A cysteine at the end of a helix, just ahead of a loop glycine, lay within reach of both chains of the antibody Fv studied here. It belonged to the target, a UpxY family transcription antiterminator from Bacteroidales. All structures were computed, and every statement about binding is a prediction from a modelled interface, not a measurement.

The target sequence was: MEKENENMHWYVMRTLGRFCETGVKQKLDSCGIRYYQAMKTVVRTLKGKKVISNEPVIPNLLFVYGSKESILPHTAVGKNFQFVYNRCSGKQADCLIVPTKAMDDFIRVADSKEKTRIFMPEEVQLTQGQRIRMIGGALDGVEGYFVKMRGNRRKTLVVVLDGLFGISAGVEPDMVEILN

The starting Fv was: VH: QVQLQQSDAELVKPGASVKISCKASGYTDTDYQMHWVKQKPEQGLEWIGYINFYDLKTKYNEKFKGKATLTADKSSSTAYMQLNSLTSEDSAVYFCKMLPFDYWGQGTTLTVSS VL: DIVMTQSQKFMSTSLGNRVSVTCKASQNVGDIVAWFQQKPGQSPKTLIYSADIRASGVPDRFTGSGSGTDFTLTINNVQSEDLAEYFCQQQFKSNSTFGGGTKLEIK

Structure prediction before any mutation:
Amino acid sequence: MEKENENMHWYVMRTLGRFCETGVKQKLDSCGIRYYQAMKTVVRTLKGKKVISNEPVIPNLLFVYGSKESILPHTAVGKNFQFVYNRCSGKQADCLIVPTKAMDDFIRVADSKEKTRIFMPEEVQLTQGQRIRMIGGALDGVEGYFVKMRGNRRKTLVVVLDGLFGISAGVEPDMVEILN
Amino acid sequence: QVQLQQSDAELVKPGASVKISCKASGYTDTDYQMHWVKQKPEQGLEWIGYINFYDLKTKYNEKFKGKATLTADKSSSTAYMQLNSLTSEDSAVYFCKMLPFDYWGQGTTLTVSS
Amino acid sequence: DIVMTQSQKFMSTSLGNRVSVTCKASQNVGDIVAWFQQKPGQSPKTLIYSADIRASGVPDRFTGSGSGTDFTLTINNVQSEDLAEYFCQQQFKSNSTFGGGTKLEIK
């Protein structure tokens, strides 16, 4: 008997075409398939007035939780939905997966009240940071790096989705647990 | 193998409330939704709503807002549906259904009789 | 609410035949339609979701088709255990609705 959680992963997925996201999300919702899309607040000035909008960090990119068997039928030709693959070799590439803890912690930071910033991997040197676990507060149990970001006087909590992007939180923890 | 076990049939009086349970066994993760469906013999099936186990958020059919309240206990893998202010129109078989795994409970018969 | 209409309440067939159960939506629901089988005295069982995707463990003689407003469940090579009532459901709007059902009888 196969363990039910061993086949469950956060897959990186892409919708095909800029008008297909809503339809794909509706289908995932109807099937009870959990998904997440990283969003950012964008402020624009239009004719002297501020317009605030909430936009995807990467258009058409979704994180989808499930087994490959449950997700694969939704990627058939004409469904406008596909896996993102690793480009690791000249052979058959594997589906791009995000570790569950990292994804869950990313979502918690993104949904928090804290001032957050999305960043690309090249914007920070994680080897200069200390791995930590937050103790107490709204982000209790969140794991990441405590590292100095450009433009900040103090180190901040950073949660990274390897090979994609990360999120920083403007929080000063009272207590942390040092991780190796 | 996942099984959904619902609580026993209920015979209640008009105006009372009832709480129907649905326990998932063989699955301990919280990454699913529990849906509830009403079936009357000659009126077919009606979708009531669902609860997400991973964040406990709910959605309801507008027809059942105020009538049904959906809750869940993550630690026991049990979903609950409370039905309030019962009338004879609430007499039905009620099913729970787990998504995305597509398992159905055996049904709970509710009879509302004066 | 979106009304799902199954125009035939009863259908009768013989073993080995092919039958088609139809379902019409009152407005466009894309392909977000499921089909269920309910045998007498039993819980429903999901056959098809997203119009054409078979649920796990469902025989390949069951197929679903359609998009927009017109949907069909096709049963090839009908077996005696297919004696049941068949329902469609739209899952397009959060206020999900079911068709009235089609009872299939095996001669």

Numbering is sequential along each chain; antibody residues are marked heavy or light, and unmarked residues are the target's. Each candidate was made from the best design so far, termed the template.

The first candidate carried light Y49L/F92I. In the starting design, light Tyr49, a framework residue, lay against Cys31 and His74, and light Phe92 against Gln26. Applied to the template, the mutations were predicted to be binding-neutral, and they were not kept. The leucine retained only Cys31 and the isoleucine grazed Gln26, suggesting that neither aromatic ring was essential here.

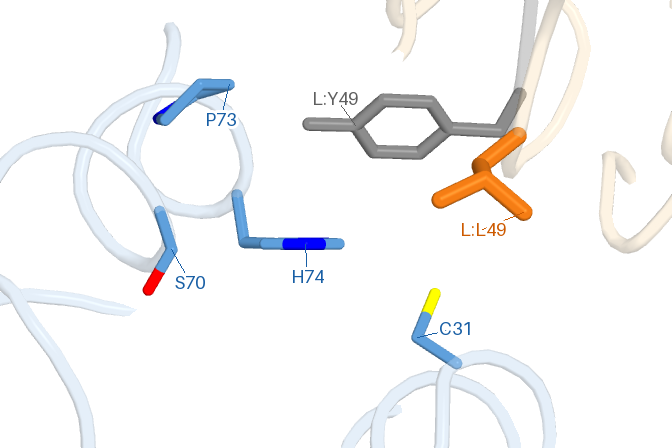
Light Y49L beside Cys31 and His74, with the old side chain in gray, the new one in orange and target residues in blue. Only one of the repeated predictions is pictured each time, with dashes for its possible hydrogen bonds; the text counts only contacts that most of the models share.

Heavy Y27F/light D31N altered a tyrosine that brushed Asn5 and Met8 and an aspartate that formed salt bridges with Lys27 and Lys79. Compared with the template, this candidate showed a large loss of predicted affinity. It could not be placed reliably on the target. Removing the charge facing two lysines was a plausible cause, although the mutations were not separated.

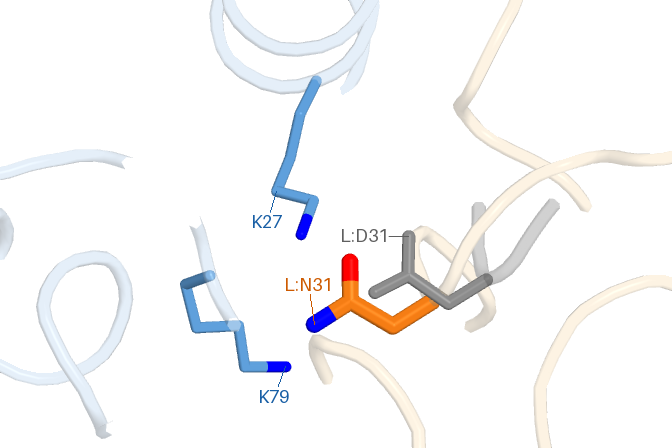
Light D31N, superimposed on the template's pose, with Lys27 and Lys79.

Heavy L99A/light I32V shortened two aliphatic side chains, the first resting on Cys31 and Gly32, the second on Gln26 and Lys27. After these mutations, the computed affinity was lower. No dependable pose emerged, but smaller side chains may have left gaps along the helix.

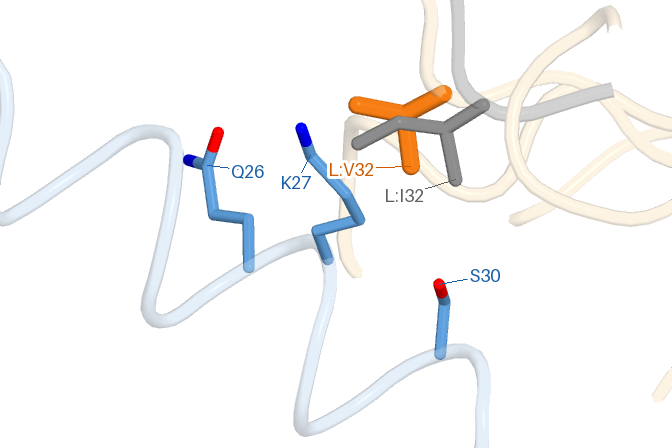
Light I32V near Gln26, Lys27 and Ser30.

Light D31E/I32L changed the CDR-L1 aspartate paired with Lys27 and Lys79 and the adjacent isoleucine on Gln26 and Lys27. The modelled interaction benefited, and this candidate became the template. Light Glu31 kept both salt bridges, while light Leu32 added Ser30 to the existing contacts. Broader coverage of the helix with the charge preserved may explain the gain, though either mutation could have been responsible.

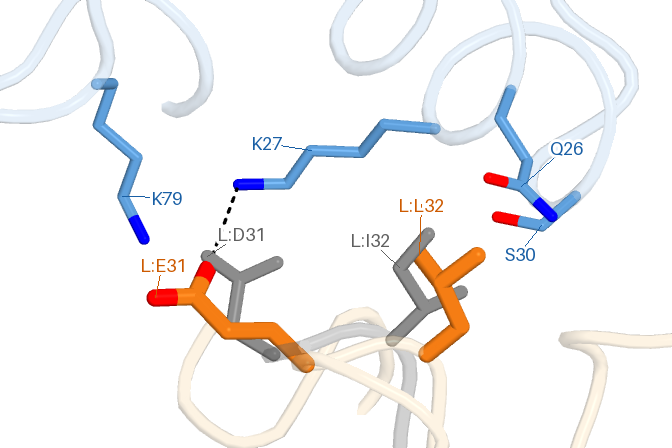
Light D31E/I32L with Gln26, Lys27, Ser30 and Lys79.

Heavy P100F/light F92Y replaced a CDR-H3 proline seated on Gly32 and Ile33, along with a phenylalanine that touched Gln26 and made a backbone hydrogen bond to it. With these mutations, the predicted association seemed to deteriorate sharply. The new contacts were uncertain; a phenyl ring may have been too bulky for the proline's place, or the loop may have needed proline's rigidity.

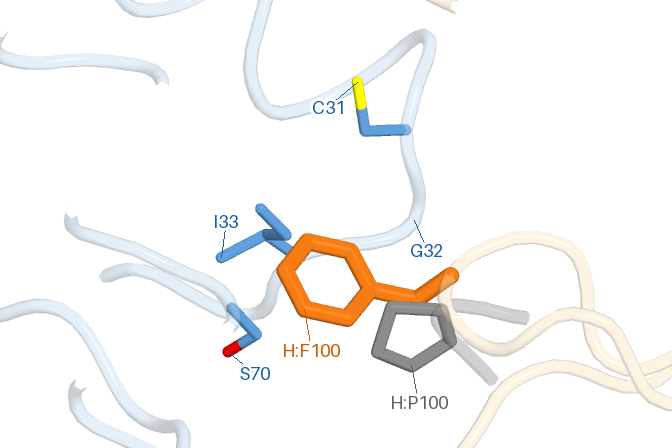
Heavy P100F, superimposed on the template's pose, beside Cys31, Gly32 and Ile33.

Heavy D29Q/Y54Q substituted glutamine for an aspartate in marginal contact with Asn5 and Tyr65 and for a tyrosine lying against Arg34. Predicted affinity turned out lower. The complex was not confidently modelled, but aromatic rings pack well against arginine's flat, charged end, and glutamine may have been a poor substitute.

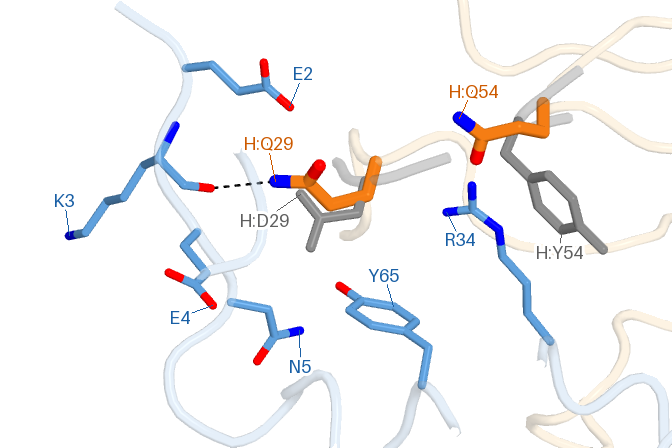
Heavy D29Q/Y54Q with Asn5, Arg34 and Tyr65.

Light Q91T changed only the CDR-L3 glutamine that rested on Ser30. Applied to this template, it was predicted to disfavor binding strongly. No reliable pose was obtained, so it could only be surmised that the shorter, branched threonine fitted this version of the interface poorly.

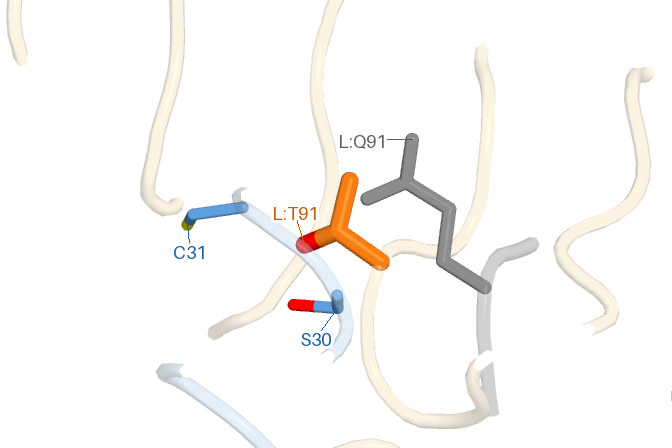
Light Q91T, superimposed on the template's pose, near Ser30 and Cys31.

Heavy P100L/light S50Y exchanged the proline on Gly32 and Ile33 and a serine that just reached Lys27, Ser30, Cys31 and His74. Relative to the template, the candidate showed a large loss of computed affinity. Its placement was unresolved. A tyrosine may have crowded the serine's closely surrounded position, adding to any cost of removing the proline.

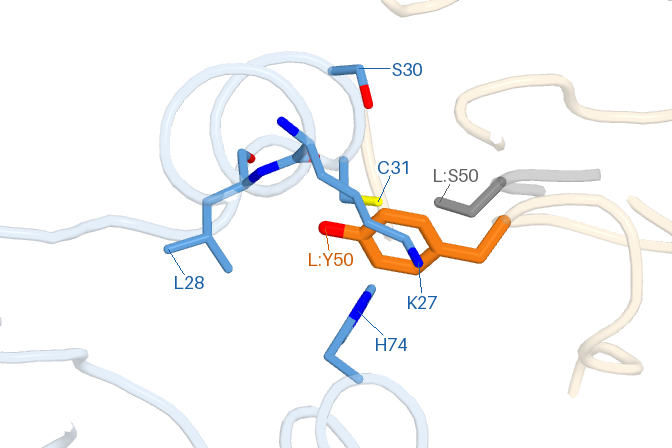
Light S50Y, superimposed on the template's pose, among Lys27, Ser30, Cys31 and His74.

Light Q91S/F92Y altered neighboring residues that contacted Ser30 and Gln26, respectively. After the mutations, the predicted affinity was much lower. No trustworthy contacts were available to explain this. Serine may have fallen short of the helix, but light F92Y had now appeared in two unfavorable pairs and could also have contributed.

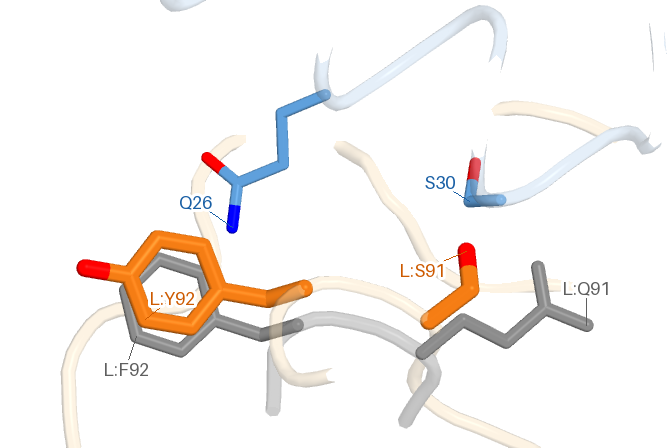
Light Q91S/F92Y, superimposed on the template's pose, with Gln26 and Ser30.

Heavy P100T/light S50D again replaced the proline against Gly32 and Ile33 and the serine bordering Lys27, Ser30, Cys31 and His74. The modelled interaction suffered severely, and no convincing pose was found. Aromatic, aliphatic and polar replacements of heavy Pro100 had all fared badly, pointing to a need for its compact ring, although each came with a second mutation.

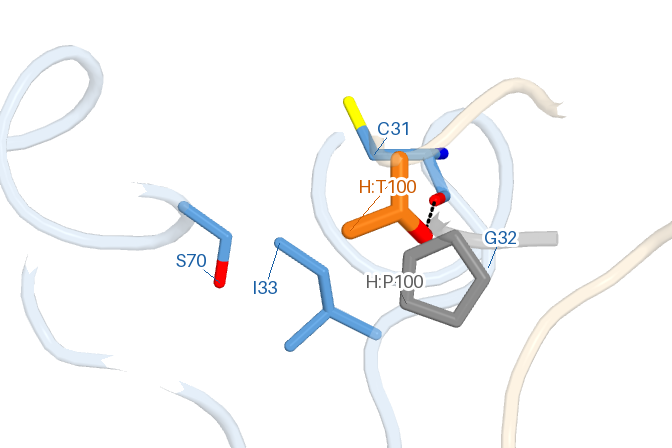
Heavy P100T beside Cys31, Gly32 and Ile33.

Heavy D31Y/F101H changed an aspartate that, in this template, lay against Tyr65, and a phenylalanine that touched Met8. Computed affinity turned out higher, and both mutations entered the template. Heavy Tyr31 settled against Arg34, whereas heavy His101 made no persistent contact. Heavy Leu99 lost its contact with Gly32, and light Phe92 lost both its packing and its hydrogen bond with Gln26. Another ring beside the arginine may have helped, but the contacts did not fully explain the gain.

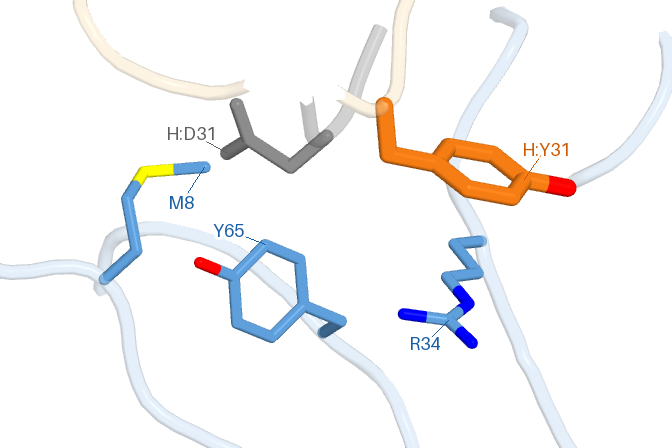
Heavy D31Y with Met8, Arg34 and Tyr65.

Heavy D29V/Y31K replaced that new tyrosine on Arg34 and an aspartate that now lay against Tyr65 and hydrogen-bonded to it. With this pair, the predicted association seemed to deteriorate greatly. The pose was uncertain, but valine's side chain cannot form the hydrogen bond, and lysine may have been repelled by Arg34.

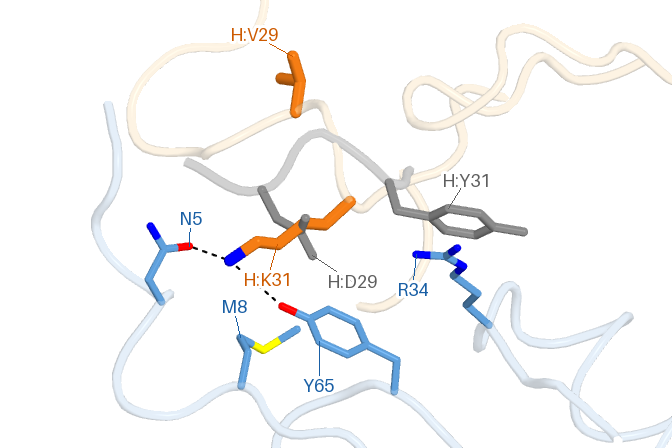
Heavy D29V/Y31K near Arg34 and Tyr65.

Heavy Y31N exchanged the same tyrosine on Arg34, this time alone. Applied to the template, it was predicted to favor binding and was carried forward. Heavy Asn31 hydrogen-bonded to Arg34 and touched Tyr65; elsewhere, light Gln91 regained Ser30 and light Ile53 lost His74. The ring was thus dispensable, and a small neutral amide probably suited the position because it could engage both target residues.

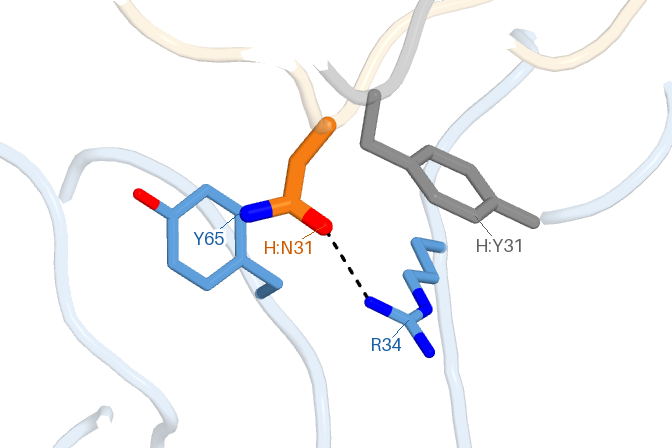
Heavy Y31N with Arg34 and Tyr65.

Heavy Y54D/light I53Y altered the CDR-H2 tyrosine against Arg34 and the CDR-L2 isoleucine against Pro73. Compared with the template, the candidate showed a large loss of predicted affinity and could not be positioned with confidence. Any attraction between aspartate and Arg34 apparently failed to offset the missing ring, the added bulk near Pro73, or both.

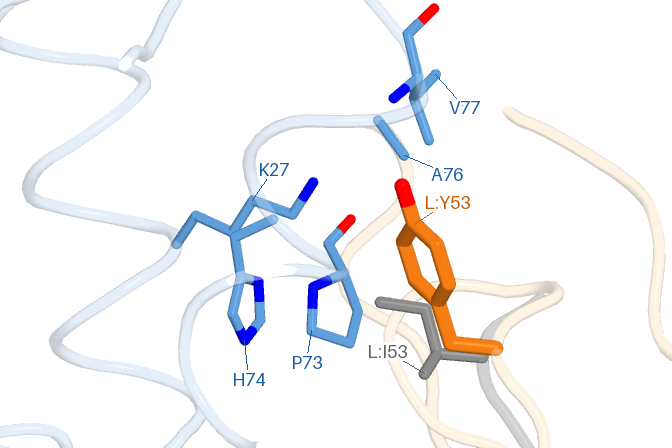
Light I53Y, superimposed on the template's pose, near Pro73 and His74.

Heavy Y27F/Y54G changed two tyrosines, the first skimming Met8 and the second resting on Arg34. After these mutations, the computed affinity was far lower. Neither new residue held a steady contact, and heavy Asp29 lost its hydrogen bond to Tyr65, although light Ile53 recovered His74. Loss of the ring on Arg34 was a likely cause, since every candidate lacking it had fared worse, but heavy Y27F had also occurred only in unfavorable pairs.

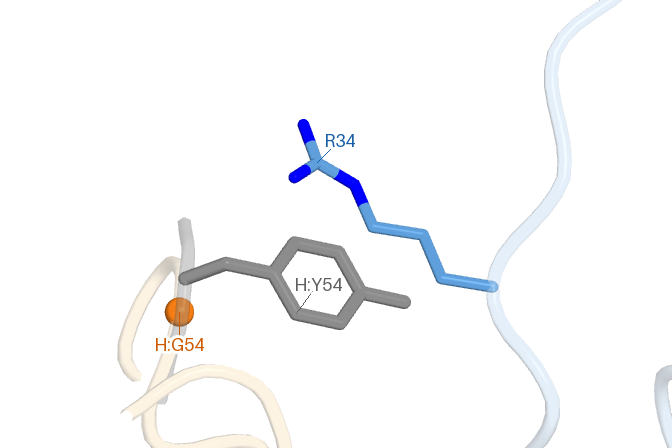
Heavy Y54G beside Arg34.

Light Q91T was then introduced into the current template, where the glutamine again lay on Ser30. The modelled interaction was essentially unaffected, and the template was left unchanged. Threonine kept the Ser30 contact, heavy Asn31 added packing against Arg34, and light Phe92 recovered its backbone hydrogen bond to Gln26. The earlier penalty for this mutation therefore appeared to depend on context, as the two templates differed only at heavy positions 31 and 101.

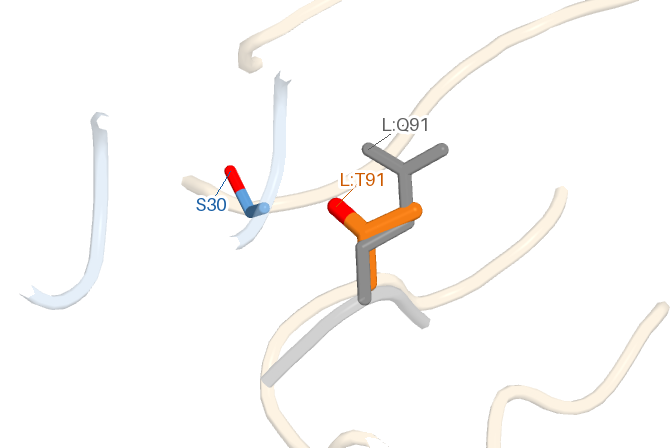
Light Q91T beside Ser30.

The best design overall combined light D31E/I32L with heavy D31N/F101H. It was predicted to bind far better than the starting Fv, with an interface modelled at moderate confidence.

Its sequence was: VH: QVQLQQSDAELVKPGASVKISCKASGYTDTNYQMHWVKQKPEQGLEWIGYINFYDLKTKYNEKFKGKATLTADKSSSTAYMQLNSLTSEDSAVYFCKMLPHDYWGQGTTLTVSS VL: DIVMTQSQKFMSTSLGNRVSVTCKASQNVGELVAWFQQKPGQSPKTLIYSADIRASGVPDRFTGSGSGTDFTLTINNVQSEDLAEYFCQQQFKSNSTFGGGTKLEIK

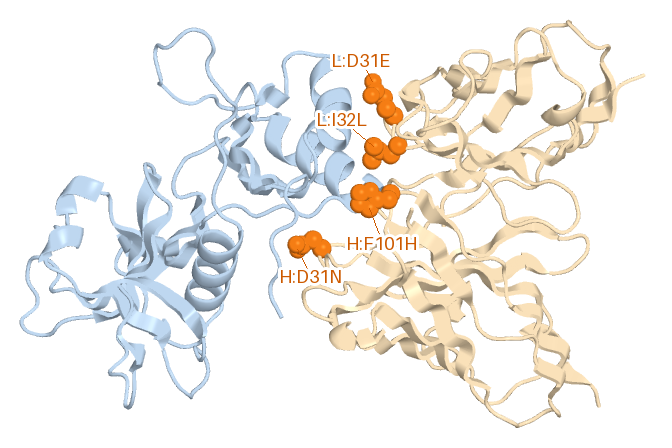
The final complex, with the target in pale blue, the Fv in pale orange and side chains that differ from the start as orange spheres.

Taken together, the predictions favored a binder that fitted closely over the helix ending at Cys31 and the loop beyond it. This meant aliphatic side chains at light Leu32, against Gln26, Lys27 and Ser30, and at heavy Leu99, against Cys31 and Gly32, with compact heavy Pro100 on Gly32 and Ile33. Around Arg34 and Tyr65, they favored an aromatic ring at heavy position 54 and short hydrogen-bonding side chains at heavy positions 29 and 31. Light Tyr49 on Cys31, light Ile53 on Pro73 and light Gln91 on Ser30 completed the interface; the first tolerated leucine, and the last tolerated threonine in one template only. An acid at light position 31 also appeared preferable, although its salt bridges were not among the final contacts. The changes to avoid, inferred largely from paired mutations, were replacing heavy Pro100 or heavy Tyr54, shortening the aliphatic contacts, adding bulk at light positions 50 and 53, and placing a positive charge beside Arg34.